Side-chain swaps in a minibinder against a UpxY family antiterminator

The surface covered by the binder, on a UpxY family transcription antiterminator from Odoribacter splanchnicus, comprised one face of a helix together with neighboring strands and loops. It presented aliphatic and aromatic side chains interspersed with charged ones. The binder, a helical protein of 66 residues, met it mainly through its first and third helices.

Target sequence: MESVFSWYAVYTAARAEKKVKERLDQIGIENYLPLRTEYRVWSDRKKKVSVPLISGYIFVHIKEETFVPVLTTPGVVTFLKEKGKAVAIPAEQIERLRFVENQADEPLEISYEDIPAGTLVEVVRGKLGIFSKCP

Starting binder: DREERLVRAARRLIRVFGRHMPRDVIEEFESRLRRLREGGGSPAAYILFLLDLISRYVEYLEKRKQ

Computed backbone of the complex, before any changes:
């Protein structure tokens, strides 16, 4: 009896995506956490940080017998489900996600005009732009 | 909130990709996002929407290489 690998989206606790990735790596579960570059401005410096492209989600490549080990990983809340069943994602869509993340010449960007002046500064940069807010 | 984080991610990607895609395509995605939000879309519906948007953007990048 043989099951097949499929991709699934996993919902994590807030700000736990990288920790969940580390824990899944430690137990040998293939996963993909798409990231984007964000610049944060403190004083007169820009600090480059990597944050999840889709907040709260990491993708795992697993068979059905691996669902429980994923669910018991600290920081994991649940699988993405539809009608009570985990949603299998075509591998092609994961590869397109990797392609977008790995584009050196056309990074994602966010317009500064979407953060009013005087709000908390959070700098988001692909290779084309900077997005900030300040208190 | 889980839904608001998905909506913010969707709006961000629509803004970023809009520089590289035809206006009518971007307007279609904006309309789809509004309908998802108004109709109480599931988290699955939002994730699949994001993946479709990314796939469409990749298609336009590939066309630009030709």

All structures and outcomes described here were computed, with predicted complexes assessed at their interface, and none was measured. Each mutant was made from, and compared with, the parent sequence, meaning the best design at that point. Swaps always refer to the binder.

(1) V16N with F17Q was computed to be strongly unfavorable. In the first helix, Val16 had rested against target Leu108, whereas Asn16 found no lasting partner. Gln17 only grazed that leucine, and the binder shifted. Since Phe17 had made no steady target contact, its replacement may have disturbed the binder's own packing.

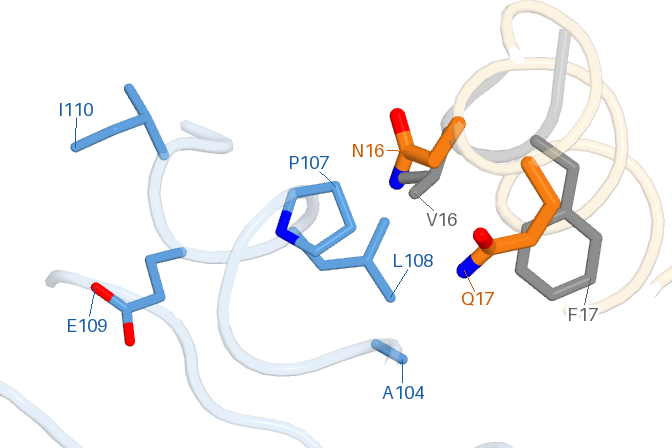
V16N and F17Q near target Pro107, Leu108 and Glu109, with old side chains in gray, new ones in orange and target residues in blue. Dashes in these pictures mark polar contacts in a single prediction; the description keeps to bonds found in a majority of the models.

(2) The pair L51E and I54E was also highly unfavorable in the calculation. On the third helix, Leu51 had lain against target Ile89, Gln93 and Leu97, and binder Ile54 against target Leu97 and Val100. The mutant could not be placed with confidence, probably because burying two carboxylates on this largely nonpolar patch would strip them of water without compensation.

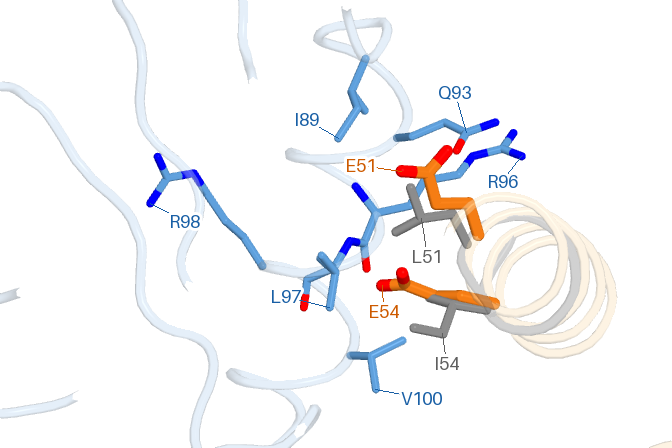
L51E and I54E laid onto the earlier pose, beside target Ile89, Gln93, Leu97 and Val100.

(3) Combining A9S, R15E, L50Y and R64F gave a large computed setback, and no reliable complex emerged. The swaps reversed the charge of Arg15, which had paired with target Asp114, and put a bulky ring where Leu50 had met target Ile54. Ala9 had only brushed target Leu53, and Arg64 had no steady partner. No single swap could be blamed.

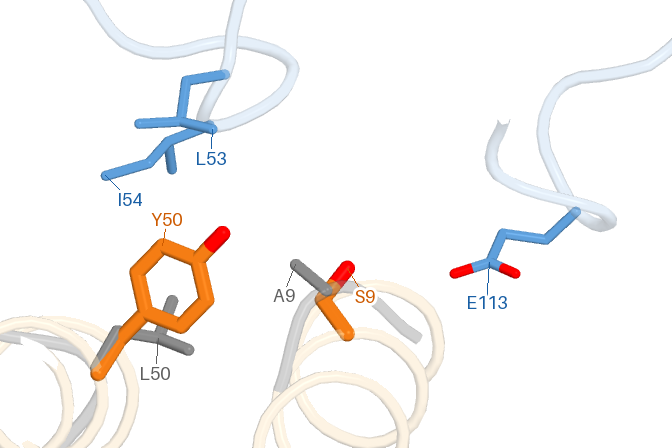
L50Y and A9S with target Leu53, Ile54 and Glu113.

(4) The mutant carrying R2P, V16E, D24E and K65R was predicted to be very unfavorable. Pro2 still lay against target Tyr11 but could not reproduce the hydrogen bond from Arg2 to target Tyr57, and Glu16 gave up the contact with target Leu108. Neither Glu24 nor Arg65 engaged the target. Elsewhere, contacts were exchanged, and binder Val58 lost its hold on target Arg96.

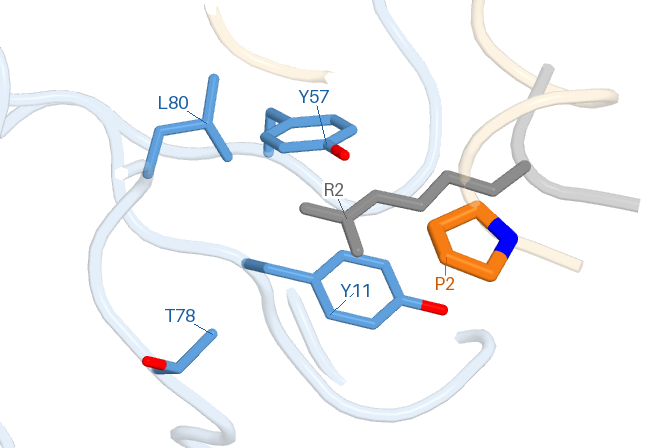
R2P among target Tyr11, Tyr57, Thr78 and Leu80.

(5) V16Q together with I54V was computed to be favorable, and this mutant became the parent sequence. Val54 kept the isoleucine's contacts with target Leu97 and Val100 and also met Arg96, while Gln16 left target Leu108 and merely skimmed Glu106. The smaller branched side chain may have seated the third helix more closely against the target's helix, although the swaps were not tested separately.

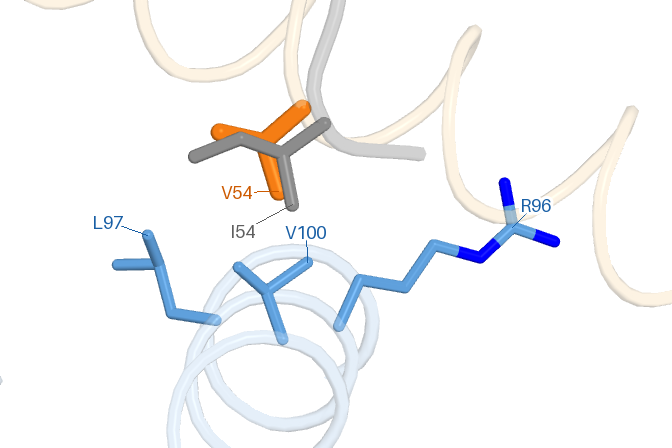
I54V facing target Arg96, Leu97 and Val100.

(6) For E27R with L51Y, the prediction was sharply unfavorable, and the binder's placement became uncertain. Glu27, in the second helix, had made no steady target contact, so suspicion fell mainly on position 51. A rigid tyrosine ring may have been too large for the space that leucine filled among target Ile89, Gln93 and Leu97.

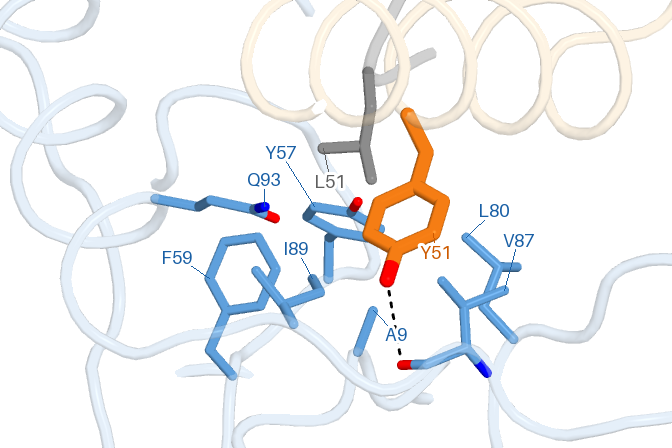
L51Y with target Tyr57, Phe59, Leu80, Val87, Ile89 and Gln93.

(7) Q16V and D52L were computed to be roughly neutral, and the parent sequence was retained. Light touches from Gln16 to target Glu106 and from Asp52 to target Gln93 disappeared as the binder shifted. That valine could return to position 16 at no evident cost hinted that I54V had supplied the earlier gain.

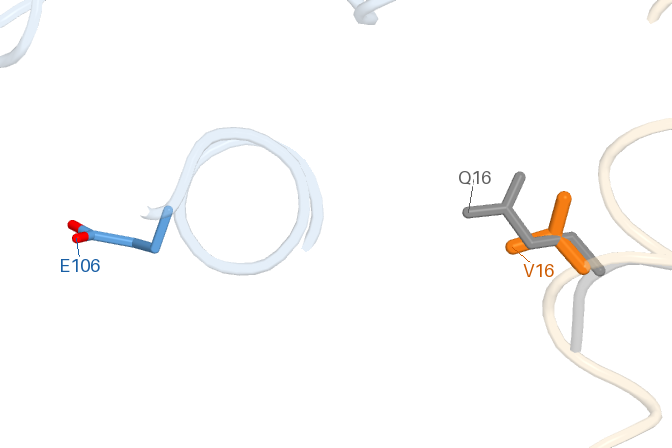
Q16V near target Glu106.

(8) A9L, L48R, L50I and K65R together proved favorable in the prediction, and all were carried into the new parent sequence. Leu9 packed against target Leu53 and Ile54, where alanine had scarcely reached Leu53. Arg48 formed a salt bridge with target Glu82, replacing a leucine that had no steady partner. Ile50 only grazed target Ile54, and Arg65 made no lasting contact. In the shifted complex, binder Asp52 gained a hydrogen bond to target Gln93, while Arg5 and Arg12 lost contacts. Added nonpolar packing and charge pairing were both plausible contributors.

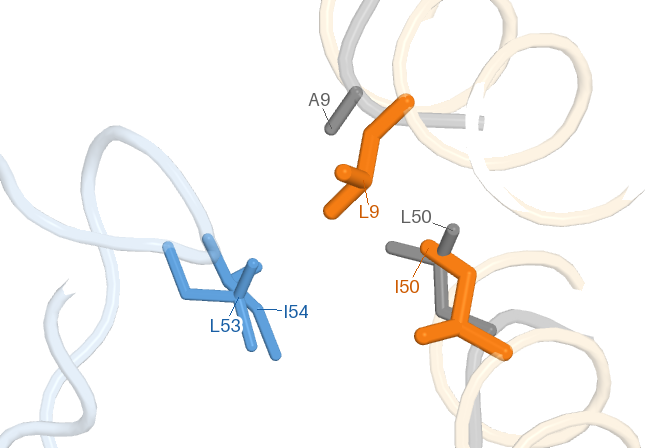
A9L and L50I against target Leu53 and Ile54.

(9) The set I47V, R48Y, Y57H and L61R was computed to be markedly unfavorable. Val47 still met target Tyr57 and Leu80, but Tyr48 traded the Glu82 salt bridge for contact with target Val87 and a hydrogen bond to the Ala88 backbone. The smaller, more polar His57 hardly reached target Val100. Arg61 paired with target Glu106, yet the new interactions apparently failed to replace those lost.

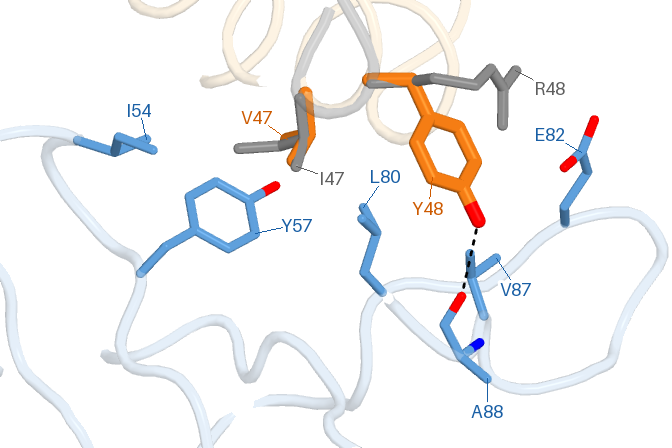
I47V and R48Y near target Tyr57, Leu80, Glu82, Val87 and Ala88.

(10) A heavily unfavorable prediction followed from R5H, I47Y, Y57G and L61V, and no trustworthy arrangement was found. Arg5 had hydrogen-bonded to target Ser55, and Leu61 had brushed target Phe99. Tyr47 may have crowded the site that isoleucine occupied against target Tyr57 and Leu80. Gly57 removed the ring that had covered target Val100, and glycine also tends to destabilize helices.

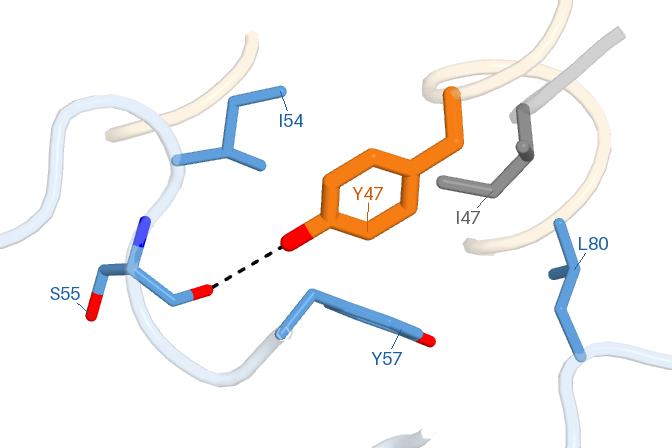
I47Y beside target Ile54, Ser55, Tyr57 and Leu80.

(11) L6Y with R12Y was computed to be strongly unfavorable. Tyr6 preserved the leucine's contact with target Tyr57 and added a hydrogen bond to the target Ser55 backbone. Tyr12 removed a positive charge from beside target Arg36 but only skimmed Leu108. However, the binder moved and its Leu51 parted from target Leu97, suggesting that the added rings were accommodated at the expense of central packing.

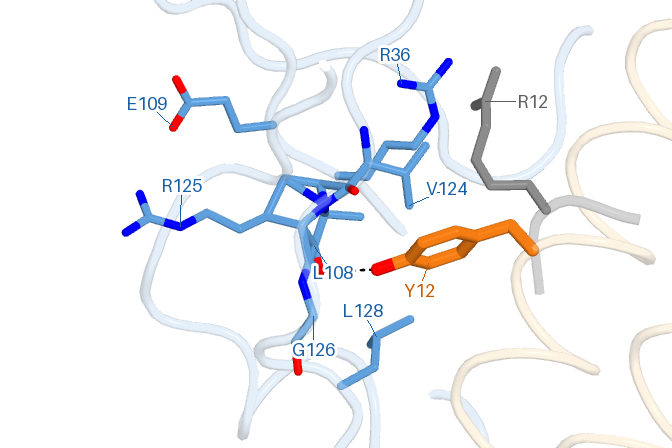
R12Y near target Arg36, Leu108 and Glu109.

(12) R2Q and H20E made no appreciable computed difference and were not kept. Gln2 lay against target Tyr11, as arginine had, and both packed against and hydrogen-bonded to target Tyr57, so a positive charge seemed dispensable there. Position 20 had no steady partner in either form. Binder Leu51 again lost target Leu97, so that loss alone was unlikely to explain the previous result.

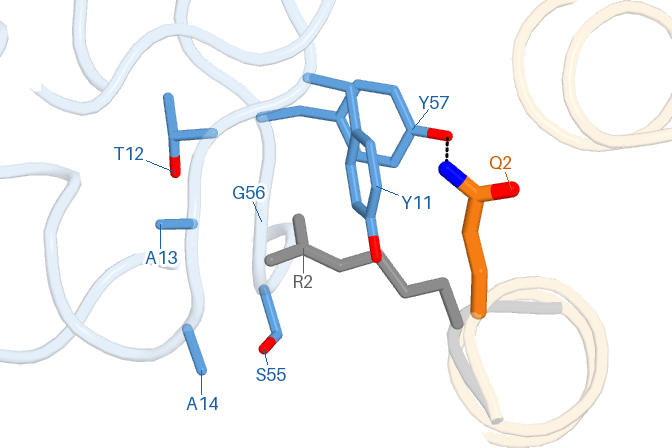
R2Q with target Tyr11, Ser55 and Tyr57.

(13) The calculation found A44Y with L51S severely unfavorable and could not position the binder reliably. Ala44 had sat against target Leu80 and Glu82, where a tyrosine might not fit. Serine was probably too small and polar to replace Leu51 against target Ile89 and Leu97. Either change could have been responsible.

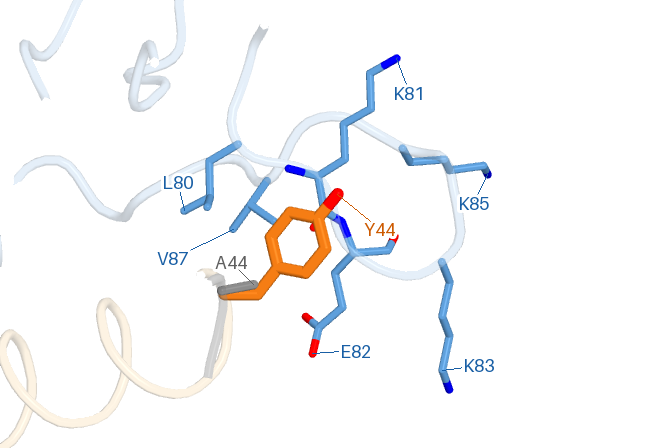
A44Y laid onto the earlier pose, beside target Leu80, Lys81, Glu82 and Val87.

(14) E4M with E62L was predicted to be essentially neutral, leaving the parent sequence in place. Position 4 did not engage the target before or after. Near the end of the third helix, Leu62 exchanged the glutamate's salt bridge with target Arg96 for packing against Phe99, and the two interactions appeared to be of similar value.

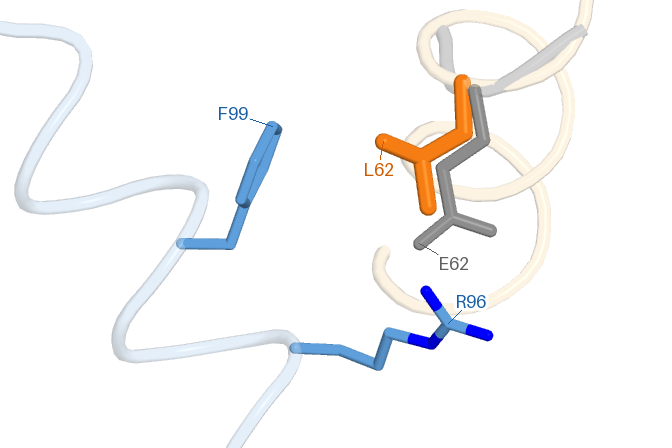
E62L next to target Arg96 and Phe99.

(15) R5A and L9A left the computed outcome about level and were not adopted. Ala5 lost the hydrogen bond to target Ser55, and Ala9 met target Ile54 but not Leu53. Meanwhile binder Arg12 regained its contacts with target Arg36 and the Leu53 backbone, and Phe17 reached target Val100. These adjustments may have compensated, and they cautioned against crediting Leu9 alone for the gain in mutant 8.

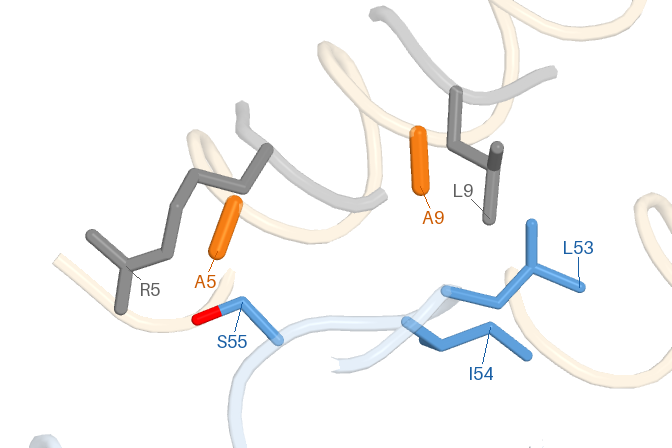
L9A and R5A near target Leu53, Ile54 and Ser55.

(16) Neither benefit nor penalty was computed for R12L with R19N, so the parent sequence stood. Leu12 removed the like-charge pairing with target Arg36 and rested on target Ile130, while position 19 remained without a steady partner. The repulsion between the arginines had probably cost little.

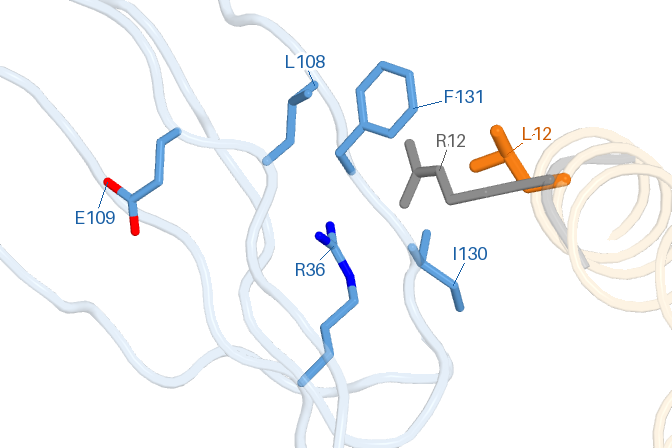
R12L with target Arg36, Leu108 and Ile130.

(17) The combination of R2K, Q16Y, I47V and S55A was computed to be unfavorable. Lys2 kept the contact with target Tyr11, and Val47 those with target Tyr57 and Leu80. Tyr16 packed against target Leu108 and Glu109, and Ala55 against target Arg96, where their predecessors had made only glancing contacts. Binder Leu9 lost target Leu53, but the contacts offered no clear explanation for the decline.

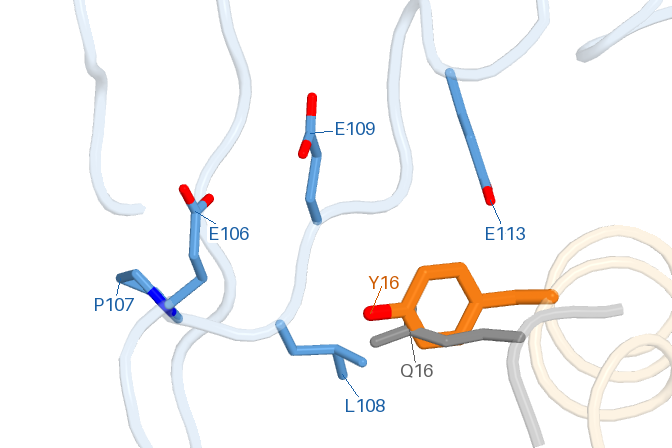
Q16Y beside target Glu106, Pro107, Leu108 and Glu109.

(18) L9W with R12D incurred a large predicted penalty. Trp9 retained target Leu53 but lost target Ile54, and Asp12 formed no salt bridge with target Arg36 despite its opposite charge. The binder shifted, and its Tyr57 left target Val100. As both alanine and leucine had been accommodated at position 9, the indole may have been too bulky.

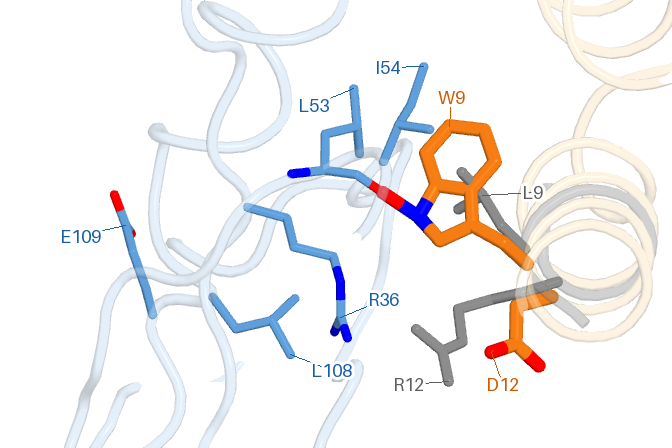
L9W and R12D among target Arg36, Leu53, Ile54 and Leu108.

The best design overall was mutant 8, which carried A9L, V16Q, L48R, L50I, I54V and K65R. It was computed to be more favorable than the starting binder, and its interface was predicted with confidence.

Final binder: DREERLVRLARRLIRQFGRHMPRDVIEEFESRLRRLREGGGSPAAYIRFILDLVSRYVEYLEKRRQ

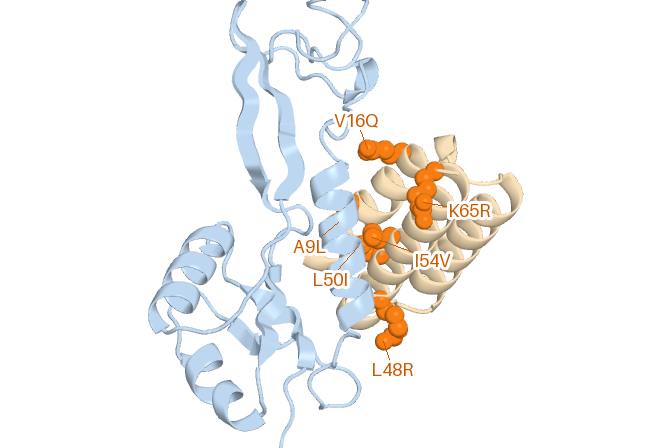
The final complex, with the target in pale blue, the binder in pale orange and side chains that differ from the start as orange spheres.

The predictions favored an interface carried by nonpolar side chains of modest size on the binder's third helix: Ala44 against target Leu80 and Glu82, Ile47 against target Tyr57 and Leu80, Leu51 against target Ile89, Gln93 and Leu97, and Val54 against target Arg96, Leu97 and Val100. Binder Tyr57 and Val58 extended this surface over target Val100 and Phe99. On the first helix, Leu6 covered target Tyr57, and alanine or leucine at position 9 suited target Ile54.

Around this center, the best design placed Arg48 opposite target Glu82, Asp52 opposite Gln93 and Glu62 opposite Arg96. The periphery appeared more permissive, accepting glutamine at binder position 2, alanine at 5, and leucine at 12 or 62.

The predictions disfavored mutants with charged, polar or aromatic replacements for Leu51, with glutamate at 54, with smaller residues at 57, or with large rings at 6, 9, 44, 47 or 50. Because every mutant combined swaps, these preferences remained inferences, but together they pointed to preserving a close nonpolar fit, which additional contacts at the rim did not reliably replace.